The starting design is a 91-residue minibinder against the beta subunit of an aromatic-ring-hydroxylating dioxygenase from Euzebya.

Target sequence: MAVHDFLNHEAELLDAHEYRSWLEMWEDDGIYWVPASDRSADDPDSAINIIYDNRRRIERRVAQLETGLRHAQIPASRLVRTIGTISATASDEGVDVRMAFVLVESRREQHVWSGRVEYALRARDEGFGIRQKKVLLVDPRKPLRTLAFLP

Starting design: MSNEILEETFKSENGYVTLKVVLKDDIITATIKVDGKTYLLTIDHSEDGIPAKKDYNDIVYILRSMDLEDLEELLEYGEYLEAYNKEIKEI

This is the structural model for those sequences.
């Protein structure tokens, strides 16, 4: 239950463009990882990545998104995502999670994004923090070149 | 530590834009020649916490994937490469 509530909360924040609140879900040593390859990679150094951000880079990305003034954000994307197929396994630091998502974005046109997400969640006194989020897009060759939202 | 210099020169698919991307000393620079103008993109990794060598191939991939509209967004508005400490100027 606690893991599902955490993941639902993250999805709600991202769909609502609440990026500053989303940033609070991250650990100080968090890694946000979106490979460009359709192949699952264990080593980010052996892959090409669309996103490979430490906490500082996540903060830079959030700072730009929250302005609402980038060309890529106008008009604002209307987002709804569903998450499911969730499995959670205890780890030394907390919980490892795998899930799937389907996201509908409407901005000028409607687009569907989908993939699988692998999380390493660190237990906190209350709830969790994201130590790593890896997003494996169904079609990783569609570039997230000018991001209007975050997957 | 290594004083390795990495570099790659390529053209856009239509041959209209020439890009040269160089990694030296935790700084990635891209010299972008388009329409008789030259732009210098600089990404400073010196205090970033992720080694520039890790990002070099990612940045080359992103730049190589850009069409002319993408390059306009990058050069005129600073869009793309949002997570990096970047500066762009015409030289």
């Amino acid at each position: 239950m606690a893991v599902h509530d955490f993941l639902n909360h993250e999805a709600e924040l991202l769909d609502a463009h609440e990026y500053r609140s989303w940033l609070e879900m991250w650990e100080d040593d968090g890694i946000y990882w979106v490979p460009a390859s359709d192949r699952s990679a264990d080593d980010p150094d052996s892959a090409i990545n669309i996103i490979y951000d430490n906490r500082r880079r996540i903060e830079r990305r959030v700072a730009q998104l929250e302005t609402g003034l980038r060309h890529a954000q106008i008009p604002a994307s209307r987002l709804v995502r569903t998450i499911g197929t969730i499995s959670a396994t205890a780890s030394d630091e907390g919980v490892d999670v795998r899930m799937a998502f389907v996201l509908v974005e409407s901005r000028r046109e409607q687009h569907v994004w989908s993939g699988r997400v692998e999380y390493a969640l660190r237990a906190r006194d209350e709830g969790f923090g994201i130590r790593q989020k890896k997003v494996l897009l169904v079609d990783p060759r569609k570039p997230l070149r000018t991001l209007a939202f975050l997957p | 530590m290594s004083n390795e210099i990495l570099e790659e020169t390529f053209k856009s698919e239509n041959g209209y834009v020439t890009l040269k991307v160089v990694l030296k000393d935790d700084i990635i620079t891209a010299t972008i020649k388009v329409d008789g103008k030259t732009y210098l993109l600089t990404i400073d990794h010196s205090e970033d916490g992720i080694p520039a060598k890790k990002d070099y191939n990612d940045i080359v991939y992103i730049l190589r994937s850009m069409d002319l509209e993408d390059l306009e967004e990058l050069l005129e508005y600073g869009e793309y490469l949002e997570a990096y400490n970047k500066e762009i100027k015409e030289i």

The binder sits on the target with two helices and neighboring loops. Its Asp48, Asp55 and Glu82 form salt bridges with an arginine-rich patch comprising target Arg57, Arg60, Arg61 and Arg70. Binder Ile50 packs around target Tyr52, and binder Tyr61 against target Ala36 and Ile48. All structures and binding outcomes here come from computation, not experiment.

## Lys54Tyr/Glu82Leu

Lys54Tyr/Glu82Leu is predicted to destabilize the complex severely. In the starting design, binder Lys54 lies against target Pro44 and Tyr52, while binder Glu82 pairs with target Arg61 and Arg70. Leucine cannot form salt bridges, but the mutant has no reliable pose, leaving the cause uncertain.

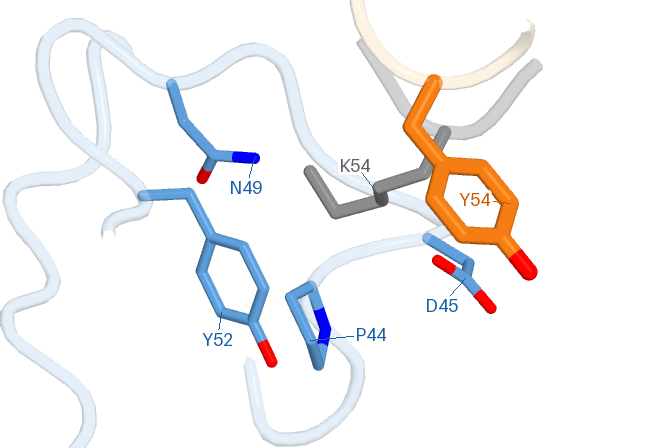
Lys54Tyr overlaid on the earlier pose near target Pro44 and Tyr52, with the old side chain gray, the new one orange and target residues blue. In every panel, a dashed line is a polar contact in that particular model; only those that persist from model to model count as bonds in the text.

## Ile50Arg/Glu79Gln

Ile50Arg/Glu79Gln underperforms badly in silico. Binder loop residue Ile50 packs against target Tyr52, Asp53, Asn54 and Arg57; arginine keeps only Tyr52 and brings positive charge near Arg57, probably causing repulsion. Binder Gln79 loses the glutamate's hydrogen bonds to the backbone of target His71 and Ala72, and the pose shifts.

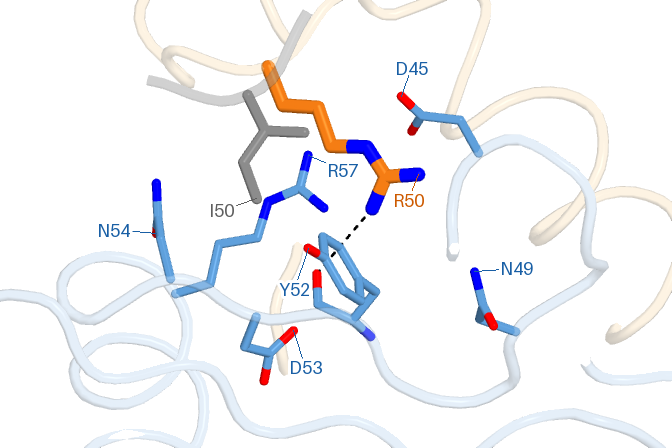
Ile50Arg beside target Tyr52, Asp53, Asn54 and Arg57.

## Glu79Asn/Glu82Asp

Glu79Asn/Glu82Asp is predicted to be neutral, and the starting design stays. Both binder loop residues become shorter: Asn79 rests on target Ala72 without the former hydrogen bonds, and Asp82 touches target Arg61 and Gln64 without salt bridges. The original polar contacts therefore seem dispensable here.

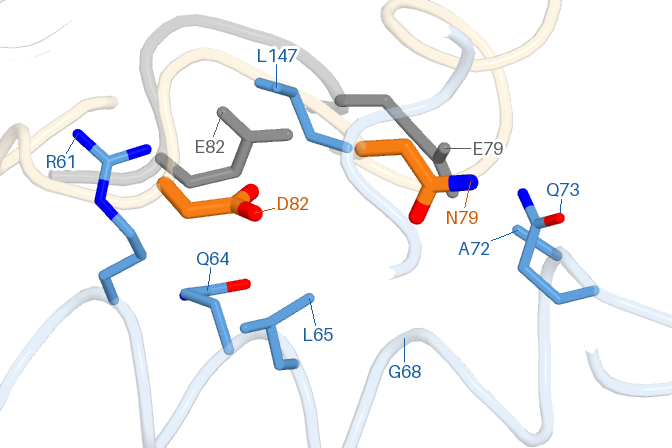
Glu79Asn and Glu82Asp near target Arg61, Gln64 and Ala72.

## Ile62Thr/Glu79Asp

Ile62Thr/Glu79Asp is predicted to be tolerated, with no gain worth keeping. Binder Ile62, in the first interface helix, only grazes target Ile50, so threonine has little to lose. Binder Asp79 still hydrogen bonds to target His71 and packs against Ala72, perhaps making up for the glutamate's contacts.

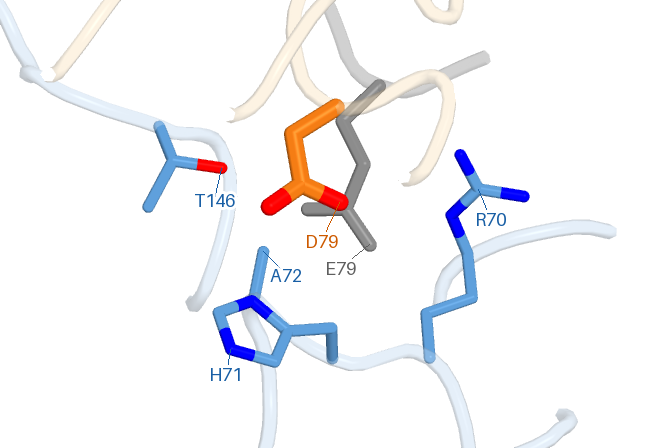
Glu79Asp near target Arg70, His71 and Ala72.

## Tyr61Leu/Asp67Tyr

Tyr61Leu/Asp67Tyr is predicted to be highly damaging. Leucine replaces the binder ring that covers target Ala36 and Ile48, while tyrosine adds bulk to a binder loop that only brushes target Arg145. Poorer hydrophobic packing is plausible, but no dependable pose emerges to show it.

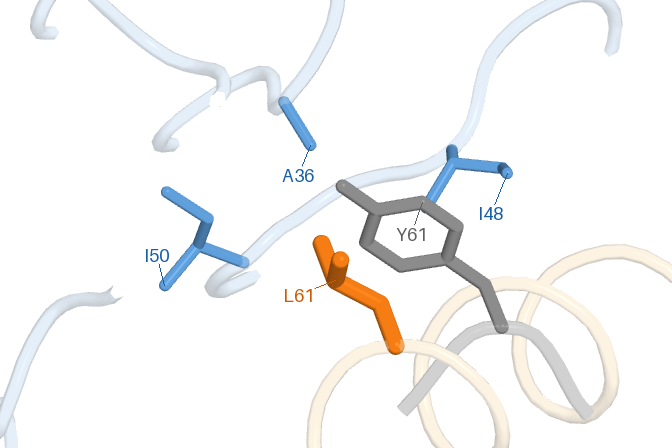
Tyr61Leu near target Ala36, Ile48 and Ile50.

## Asp48Asn/Tyr80Leu

Asp48Asn/Tyr80Leu is predicted to be strongly deleterious. Binder Asn48 keeps the backbone hydrogen bond to target Asn54 but, being uncharged, loses the salt bridges to target Arg57 and Arg60. Binder Leu80 gives up the tyrosine's packing on target Arg145 and Thr146. Either loss could matter.

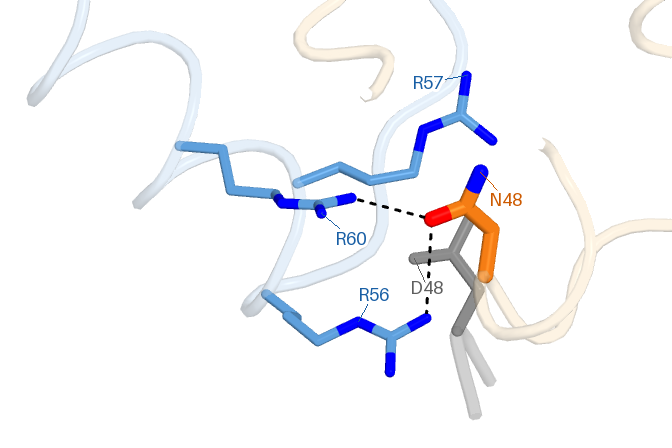
Asp48Asn near target Arg56, Arg57 and Arg60.

## Lys54Pro/Tyr84Ala

Lys54Pro/Tyr84Ala underperforms by a wide margin in silico. Proline may distort the binder helix where Lys54 meets target Pro44 and Tyr52, and alanine removes the binder ring lying against target Arg57. With no trustworthy pose, both explanations remain guesses.

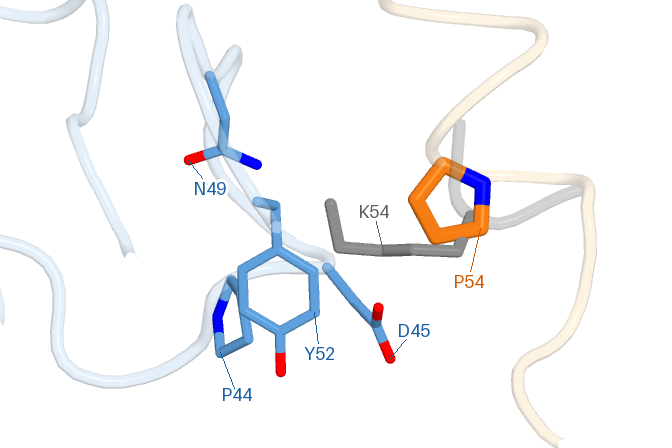
Lys54Pro overlaid on the earlier pose near target Pro44 and Tyr52.

## Ser65Phe/Asp70Ala

Ser65Phe/Asp70Ala is predicted to stabilize the complex and becomes the working design. Binder Ser65 has no persistent target contact, whereas phenylalanine packs on target Lys142 and makes a backbone-to-backbone hydrogen bond with Leu144. Binder Tyr61 and Ile62 now reach that leucine too.

In the second interface helix, binder Ala70 still touches target Arg145 but loses the salt bridge. The broader nonpolar packing may outweigh that loss, although neither substitution is tested alone.

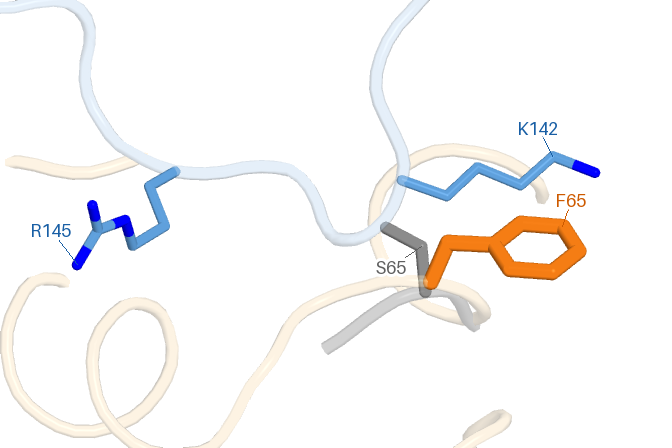
Ser65Phe near target Lys142 and Arg145.

## Ile50Leu/Asn85Gly

Ile50Leu/Asn85Gly is predicted to be deleterious relative to the new working design. Binder Leu50 keeps target Tyr52 and Asn54 but trades Arg57 for Asp53, suggesting that side-chain shape matters as well as hydrophobicity. Binder residue 85 hardly meets target Arg60 either way, though glycine could loosen the loop.

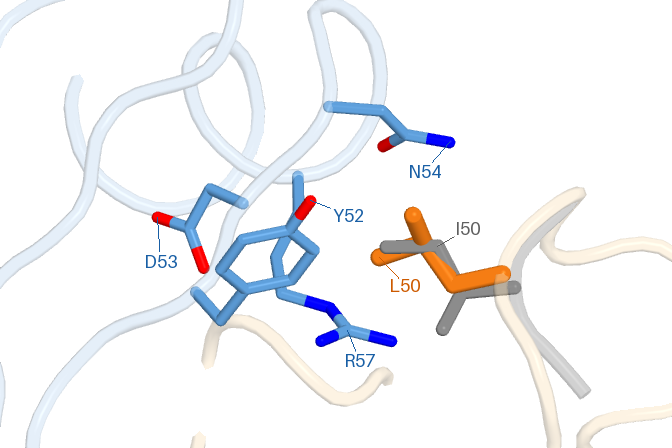
Ile50Leu among target Tyr52, Asp53, Asn54 and Arg57.

## Tyr61Phe/Glu82Trp

Tyr61Phe/Glu82Trp is predicted to destabilize the complex. Binder Phe61 retains target Ala36 and Ile48 but loses Lys142 and Leu144. Binder Trp82 spreads over target Arg61, Gln64, Leu65 and Arg70 at the cost of its salt bridges. Since their loss is tolerated with Asp82, the added bulk or the reduced packing at binder position 61 may matter more.

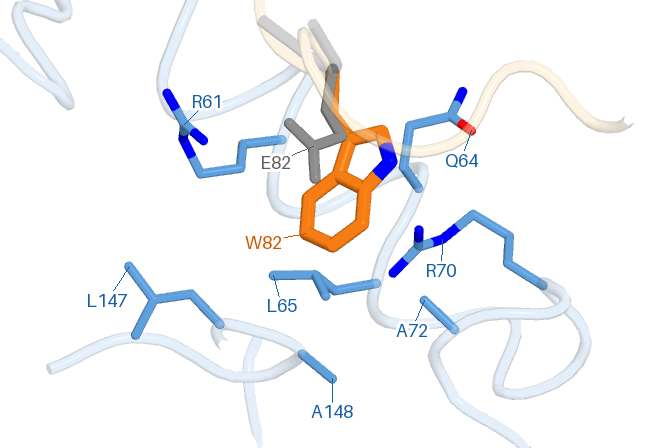
Glu82Trp among target Arg61, Gln64, Leu65 and Arg70.

## Ile50Gln/Ala70Asp

Ile50Gln/Ala70Asp is predicted to be very damaging. Polar binder Gln50 keeps target Arg57 but leaves Tyr52 and Asn54. The restored binder Asp70 pairs with target Lys142 instead of Arg145, in a shifted pose where binder Tyr61 and Phe65 no longer touch that lysine. Reduced packing at both sites is a likely cause.

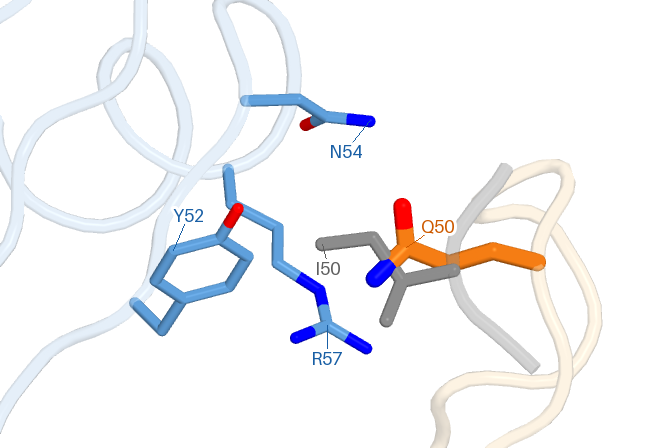
Ile50Gln near target Tyr52, Asn54 and Arg57.

## Glu73Lys/Ala83Leu

Glu73Lys/Ala83Leu is predicted to destabilize the complex sharply. Binder Lys73 loses the glutamate's hydrogen bond to target Thr146 and adds positive charge facing a basic surface. Binder Leu83 packs on target Arg60 and Arg61, whereas alanine sits on Arg57. Binder Asp48 also loses its salt bridges, possibly because the larger residue disturbs the arginines.

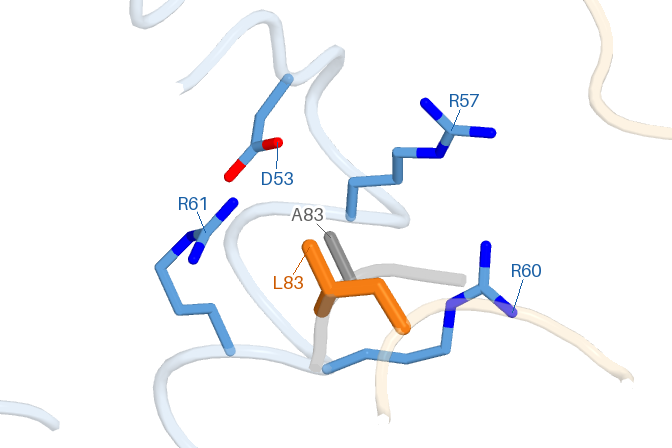
Ala83Leu near target Arg57, Arg60 and Arg61.

## His45Tyr/Glu79Asp

His45Tyr/Glu79Asp underperforms heavily in silico. Binder loop residue 45 only skims target Arg57, before and after. Binder Asp79 moves from target Arg70, His71 and Ala72 to Gln64 and Thr146, and binder Tyr61 and Ile62 lose target Leu144. Glu79Asp is tolerated in the earlier pairing, so the tyrosine or the changed background may be responsible.

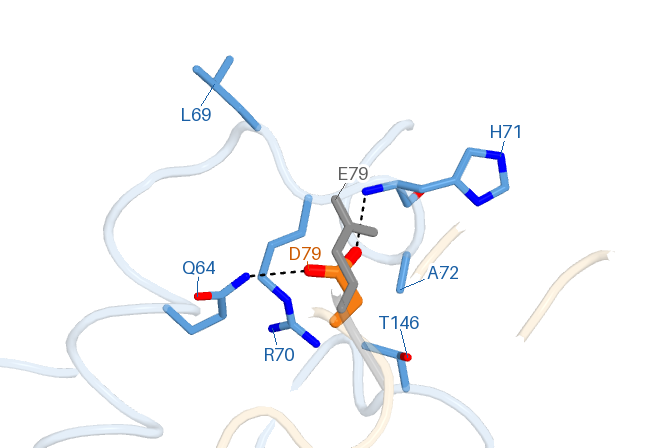
Glu79Asp near target Gln64, His71, Ala72 and Thr146.

## Asp48Asn/Gly78Phe

Asp48Asn/Gly78Phe is predicted to be severely deleterious. Binder Asn48 again forfeits the salt bridges to target Arg57 and Arg60, and the pose moves. Binder residue 78 makes no lasting contact either way, though replacing glycine could strain its loop. The repeated loss with different partners suggests that the charge on binder Asp48 matters.

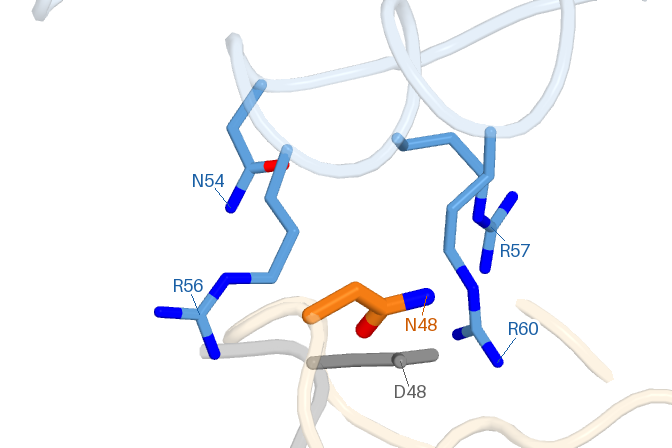
Asp48Asn near target Asn54, Arg56, Arg57 and Arg60.

## Asp58Ser/Tyr77His

Asp58Ser/Tyr77His outperforms the working design in silico and is carried forward. Binder Ser58, like the aspartate, packs on target Asn49 and hydrogen bonds to its backbone. Binder His77, like the tyrosine, rests on target His71. Smaller side chains do the same jobs while some contacts elsewhere disappear, so the contacts do not explain the gain.

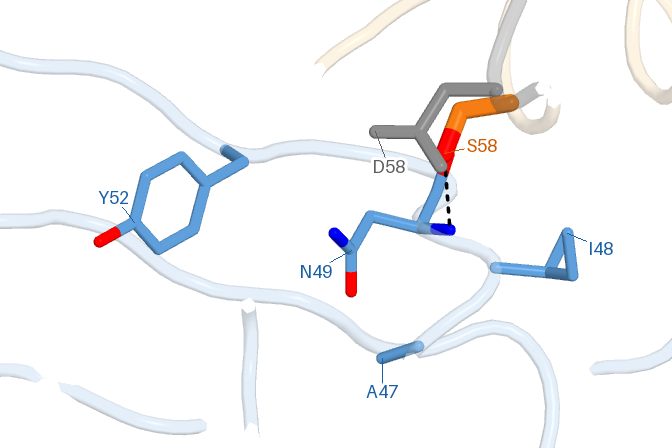
Asp58Ser near target Ile48, Asn49 and Tyr52.

## What the target wants

The best design overall carries Asp58Ser/Ser65Phe/Asp70Ala/Tyr77His. It outperforms the start in silico and has a confidently predicted interface.

Final design: MSNEILEETFKSENGYVTLKVVLKDDIITATIKVDGKTYLLTIDHSEDGIPAKKDYNSIVYILRFMDLEALEELLEHGEYLEAYNKEIKEI

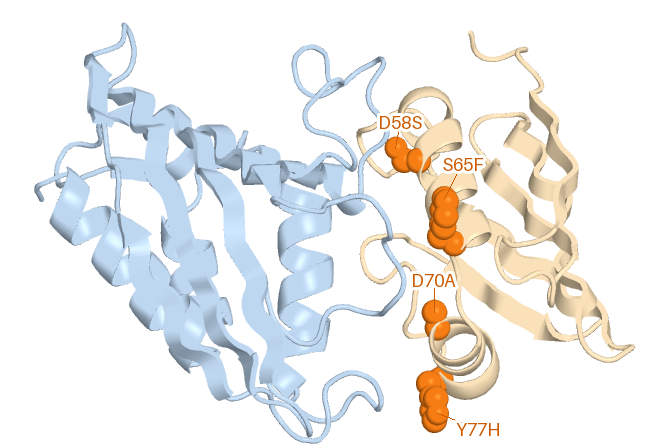
The final complex, with the target pale blue, the binder pale orange and side chains that differ from the start as orange spheres.

The predictions favor acidic residues facing target Arg57 and Arg60, especially binder Asp48, with Asp55 also pairing with Arg57. They favor isoleucine at binder position 50 against target Tyr52, and aromatic rings at binder positions 61 and 65, covering target Ala36, Ile48 and Lys142. Small residues appear to suit binder positions 58, 70 and 83. Binder Lys54, Glu73, His77, Tyr80 and Tyr84 supply further packing worth preserving, while shorter polar residues at binder positions 79 and 82 are tolerated in the starting background.

The predictions argue against neutralizing binder Asp48, adding positive charge near the target's arginines, replacing binder Ile50, Lys54 or Tyr61, and putting bulky hydrophobic residues at binder positions 82 or 83. Because every mutant carries paired substitutions, each of these preferences is an inference.